Interviewer: The target is an Hsp20 family heat shock protein from candidate phyla bacteria: MQKIIPTSIPEVKSSLEALKNAFTSSLHQLVAKGNELQQVAEHLMSGAVARDFPRCDMVEGSGELFVLFELPGLAREDFQLEIGGGLLTVRGEKKSRLQGRGAVIHLGECLYGAFERTVSLPVRVAEDKAAAEFTAGVLIVTLPKAEAGDRPRHPIPIR

The starting design is an 88-residue minibinder: SREERRERDIEEIERRQEEYDEIAERAEEEGSLAGLLSVAENFLSELLQFTESVPVEVLIEFGQNSIDRLLERVDRVEEARRRRRRRQ

Where does it sit?

Designer: Binder helix 1 lies against target G85, L87 and P122. Helix 2 hydrogen-bonds to the target strand at T118 and S120 and, with helix 3, covers a helical face bearing target L16, F23 and L27. All structures and binding changes here are computed predictions, unconfirmed by measurement.

Interviewer: Binder R26 hydrogen-bonds to the target's G85 backbone, L33 touches target I9 and V12, and I60 meets target T24, L27 and H28. What does R26Q+L33Y+I60Q do to binding?

Designer: Predicted binding becomes far weaker, so the start remains the running best. No reliable pose emerges. Putting polar glutamine against target L27 may hurt, but any of the three could be responsible.

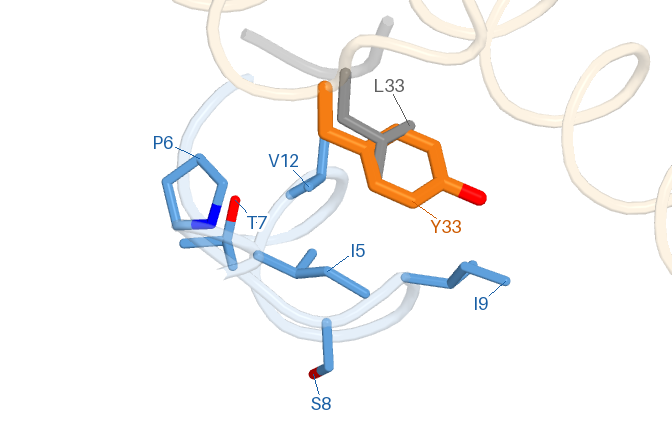
L33Y near target I9 and V12, with the old side chain gray, the new one orange and target residues blue. These views use one predicted model apiece and draw its polar contacts as dashes; the discussion ignores those that don't recur across predictions.

Interviewer: Binder A40 grazes target L16 and L19, while I67 rests on target L16 and K20. Would A40L+I67M disrupt binding?

Designer: Yes, severely, in the prediction. The variant cannot be placed with confidence, so crowding around target L16 is only a guess.

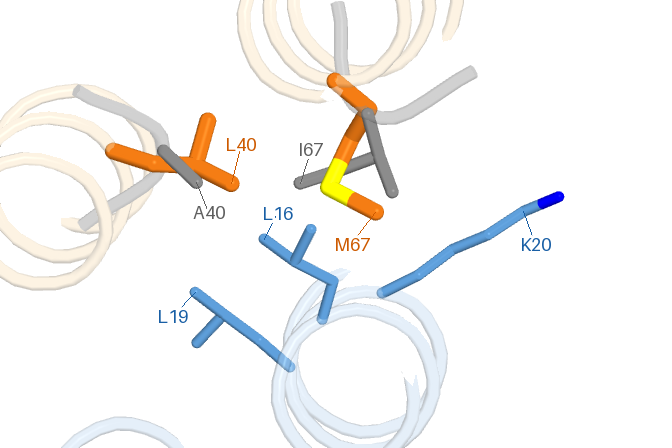
A40L+I67M beside target L16, L19 and K20.

Interviewer: Binder E19 forms a salt bridge with target R153, and I23 touches target L87. Is it true that E19W+I23V would leave binding unaffected?

Designer: No, predicted binding rises, and this becomes the running best. W19 lies against target G86, V123 and R124 and hydrogen-bonds to the target's L121 backbone. V23 meets target G86 and L87. Tryptophan plausibly suits these loops by combining a broad ring with a hydrogen-bond donor, though valine may contribute.

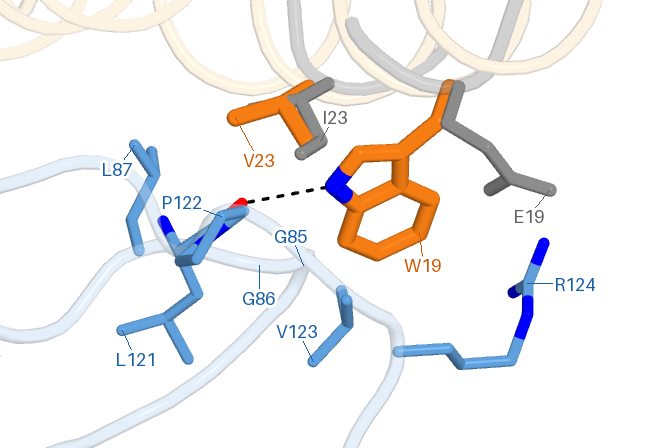
E19W+I23V among target G86, L87, L121, V123 and R124.

Interviewer: Binder L48 contacts target F23, L27, V40 and A41, and G63 just brushes target F23. Is binding preserved in L48V+G63W?

Designer: No, it is predicted to fall sharply. V48 contacts target L37, Q38 and A41, while W63 meets target L19, K20 and F23. Binder L47 also loses target F23. The shorter valine, the bulky tryptophan or both probably unsettle this hydrophobic cluster.

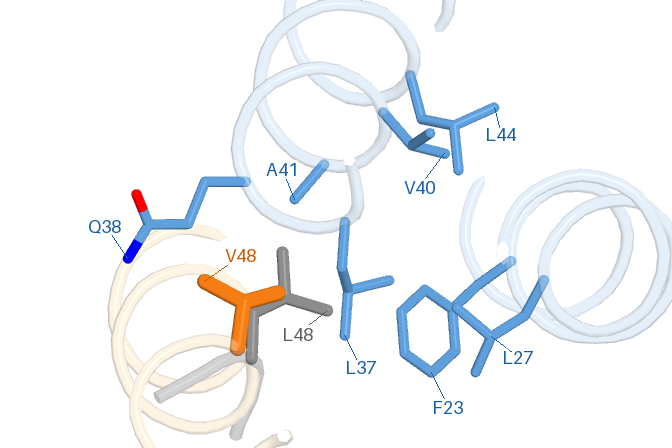
L48V with target F23, L27, L37, Q38 and A41.

Interviewer: Binder S38 hydrogen-bonds to target S120, E41 touches target V49, and L71 touches target K13 and L16. What follows from S38N+E41I+L71V?

Designer: Modelled binding weakens. N38 still bonds to target S120, but the backbone bonds from binder positions 38 and 39 disappear. I41 meets target L19 and A48, and V71 keeps only target L16. A looser fit along the strand is one possible cause.

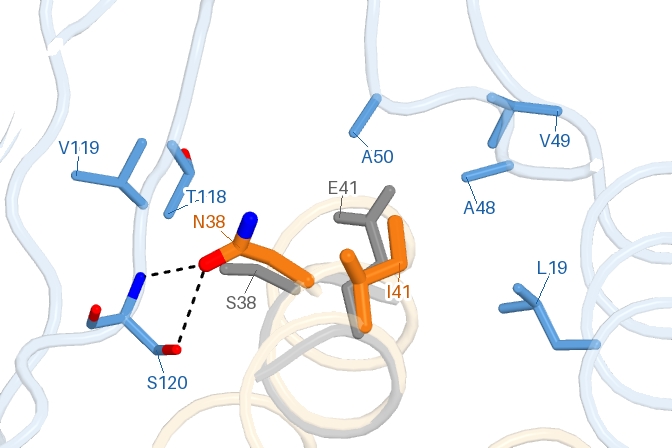
S38N+E41I near target L19, A48, V119 and S120.

Interviewer: Binder A27 grazes target L87, while I67 and L71 together cover target K13, L16 and K20. Would A27I+I67F+L71K disrupt binding?

Designer: Yes, predicted binding is far weaker, with no trustworthy pose. A rigid ring and a charge may suit target L16 poorly, though A27I cannot be excluded.

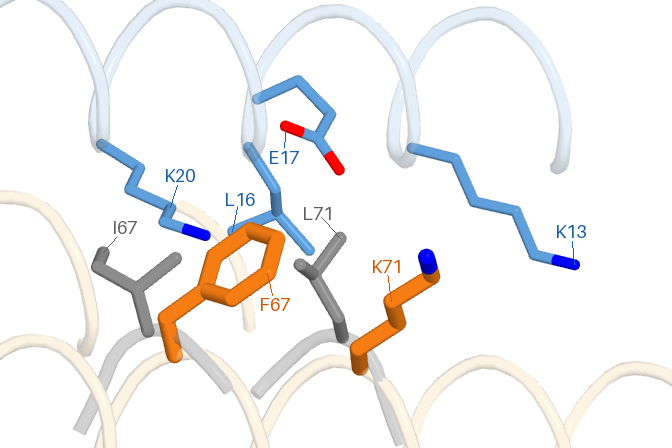
I67F+L71K beside target K13, L16, E17 and K20.

Interviewer: Binder L48 sits by target F23, V56 touches target L27 and V31, and E78 pairs with target K13. Would L48F+V56I+E78D leave binding unaffected?

Designer: Yes, essentially, in the prediction, so the running best stands. F48 spreads across target F23, S26, L27, L37, V40 and L44, I56 meets target H28 and V31, and D78 loses the salt bridge. The patch seems to have room for a larger hydrophobic residue.

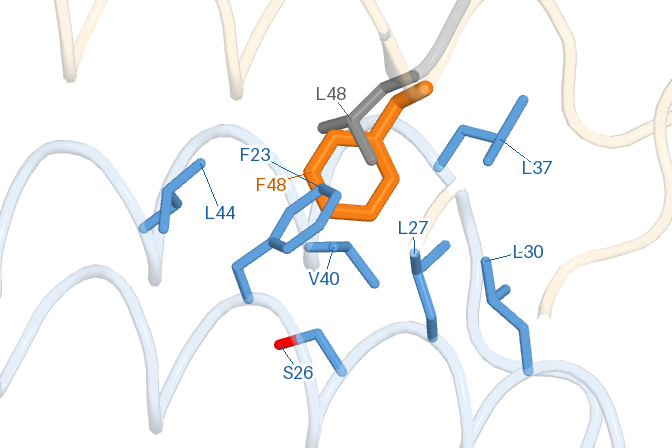
L48F among target F23, S26, L27, L37, V40 and L44.

Interviewer: Binder W19 rests on target G86, V123 and R124, and V56 on target L27 and V31. Is binding preserved in W19E+V56L?

Designer: No, computed binding is greatly reduced, and the pose is uncertain. Losing the ring is a likely reason, but V56L is not separated from it.

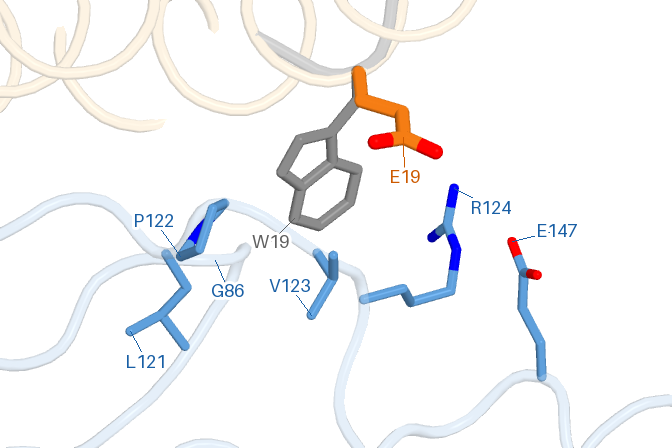
W19E laid onto the earlier design's pose, near target G86, L121, V123 and R124.

Interviewer: Binder R16 has no stable target contact, while Q64 touches target K20 and hydrogen-bonds to target T24. What consequence does R16K+Q64E have?

Designer: Predicted binding becomes stronger, and both mutations join the running best. K16 hydrogen-bonds to the target's P122 backbone, and E64 keeps both partners. The new bond may help, as may a negative charge near target K20, although no salt bridge from E64 appears.

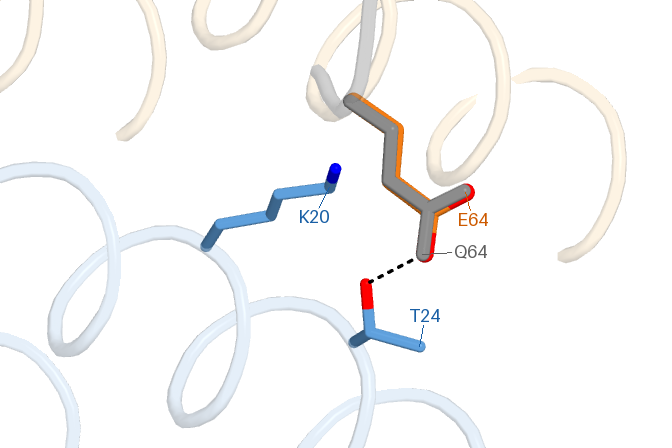
Q64E beside target K20 and T24.

Interviewer: Binder Y20 leans on target P122, and S45 has no lasting contact. Would Y20V+S45I disrupt binding?

Designer: Yes, it is expected to weaken. I45 gains target A41, L44 and M45, but V20 loses target P122, and binder K16 loses its bond there. Those losses apparently outweigh the added packing.

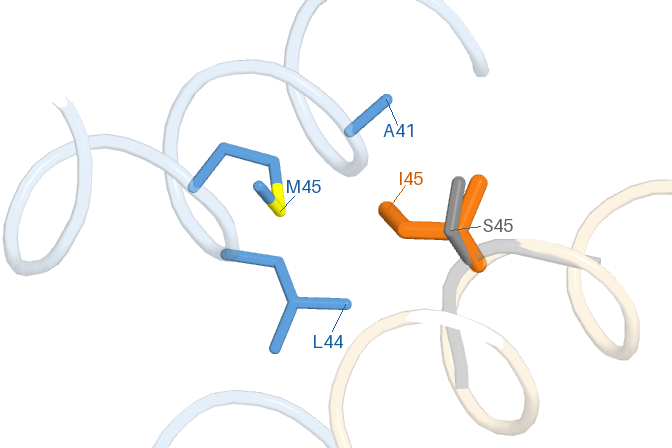
S45I with target A41, L44 and M45.

Interviewer: Neither binder R15 nor E18 steadily contacts the target. Is it true that R15Y+E18Q would leave binding unaffected?

Designer: Yes, predicted binding is about the same, and neither is kept. Y15 only skims target D150 and R151, and Q18 stays unengaged, so both seem peripheral.

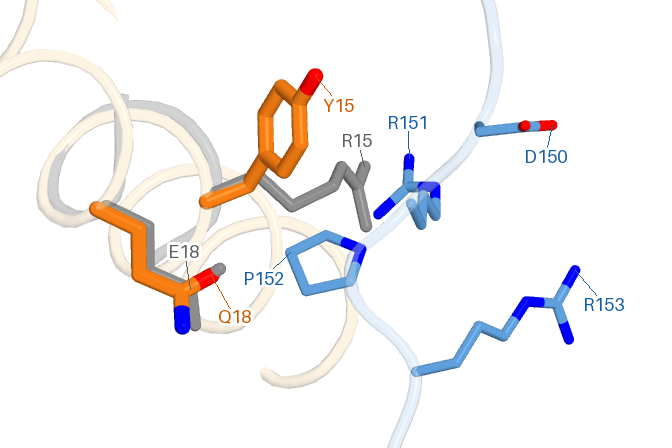
R15Y+E18Q with target D150, R151, P152 and R153.

Interviewer: Binder E30 grazes target L87, while D68 and D75 form salt bridges with target K20 and K13, respectively. Is binding preserved in E30N+D68K+D75E?

Designer: Yes, essentially, as modelled, and the running best is unchanged. N30 still grazes target L87, but both bridges vanish. They may be worth little, as is common where water competes for charges.

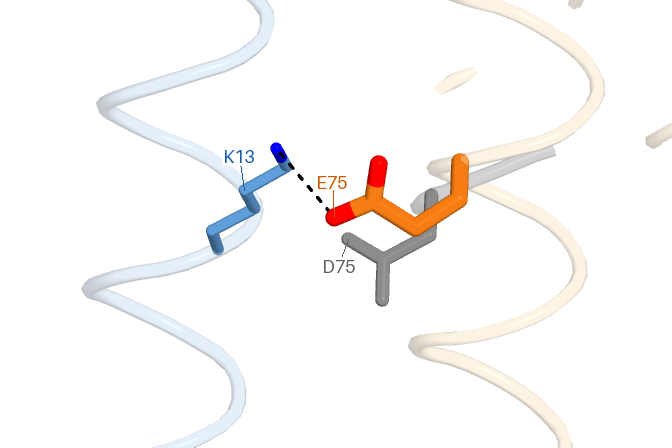
D75E beside target K13.

Interviewer: Binder E7 has no stable contact, while W19 covers target G86 and P122 through R124 and bonds to target L121. What does E7R+W19E do?

Designer: Predicted binding becomes far weaker. E19 merely brushes target P122, and binder K16 and S38 each lose a hydrogen bond. Since R7 also stays off the interface, losing tryptophan is the likelier cause, consistent with W19E+V56L.

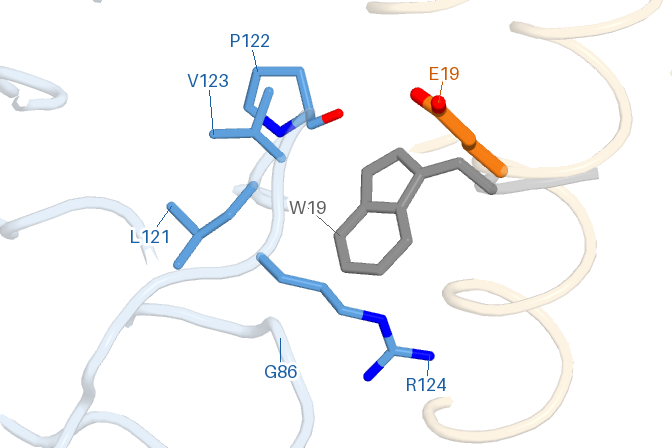
W19E among target G86, L121, P122, V123 and R124.

Interviewer: Binder R26 now just rests on target G85, A34 grazes target T118, and S45 is unengaged. Would R26N+A34Q+S45Q disrupt binding?

Designer: No, it enhances predicted binding and becomes the running best. N26 hydrogen-bonds to the target's G85 backbone. Q34 bonds to the backbone of target E116 and T118 and touches target R117, while Q45 skims target A41, L44 and M45. Amides pairing with exposed backbone could explain the gain, though no mutation is isolated.

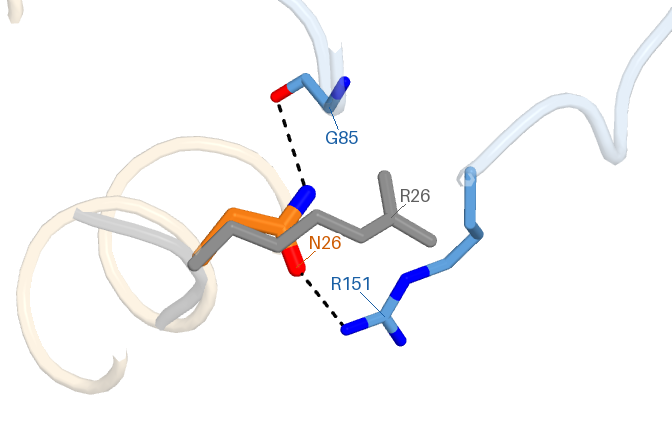
R26N near target G85 and R151.

Interviewer: Binder E41 now touches target L19 and A48 and forms a salt bridge with target R51. Binder E46 grazes target P122. Would E41D+E46Q leave binding unaffected?

Designer: No, predicted binding drops. D41 loses the bridge and scarcely reaches target L19, while Q46 still grazes target P122. Aspartate is probably too short. With the earlier E41I variant, this suggests that both reach and charge matter, though neither mutation comes alone.

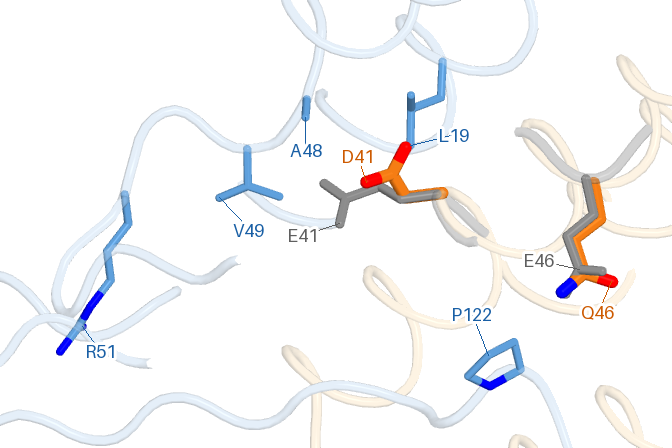
E41D+E46Q with target L19, A48, R51 and P122.

Interviewer: Binder E30 now pairs with target R153, and D68 with target K20. Is binding preserved in E30I+D68Q?

Designer: Yes, it is predicted to be essentially preserved, and neither mutation is kept. I30 only brushes target L87 and Q68 has no steady partner, suggesting these salt bridges are dispensable.

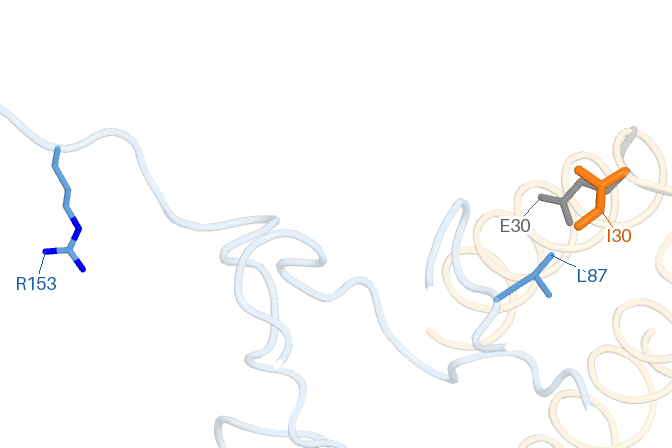
E30I near target L87 and R153.

Interviewer: Which design is best overall?

Designer: The one carrying R16K+E19W+I23V+R26N+A34Q+S45Q+Q64E, with a confidently modelled interface and far better predicted binding than the start: SREERRERDIEEIERKQEWYDEVAENAEEEGSLQGLLSVAENFLQELLQFTESVPVEVLIEFGENSIDRLLERVDRVEEARRRRRRRQ

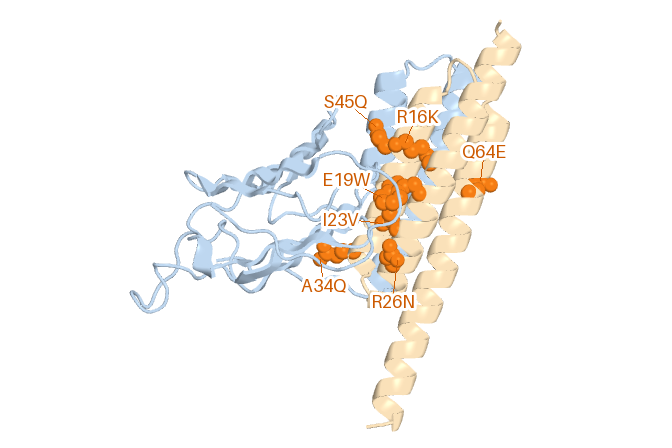
The whole final complex, target pale blue and binder pale orange, with side chains that differ from the start as orange spheres.

Interviewer: What does this target want from a binder?

Designer: The predictions most clearly favor tryptophan at binder position 19, against the target loops around G86 and P122. Nearby they favor an aromatic Y20 and a compact V23. They also favor polar side chains that bond to target backbone, as binder K16, N26, Q34 and S38 do, and glutamate at 41 to reach target R51.

Along the target's helical face, they favor keeping binder L33, I60, I67 and L71 aliphatic, with leucine or phenylalanine at 48. They disfavor variants that add bulk at binder 40 or 63, shrink 20, 41 or 48, or remove W19, while the salt bridges from binder 30, 68, 75 and 78 look optional. Because the mutations come in groups, each of these preferences remains an inference.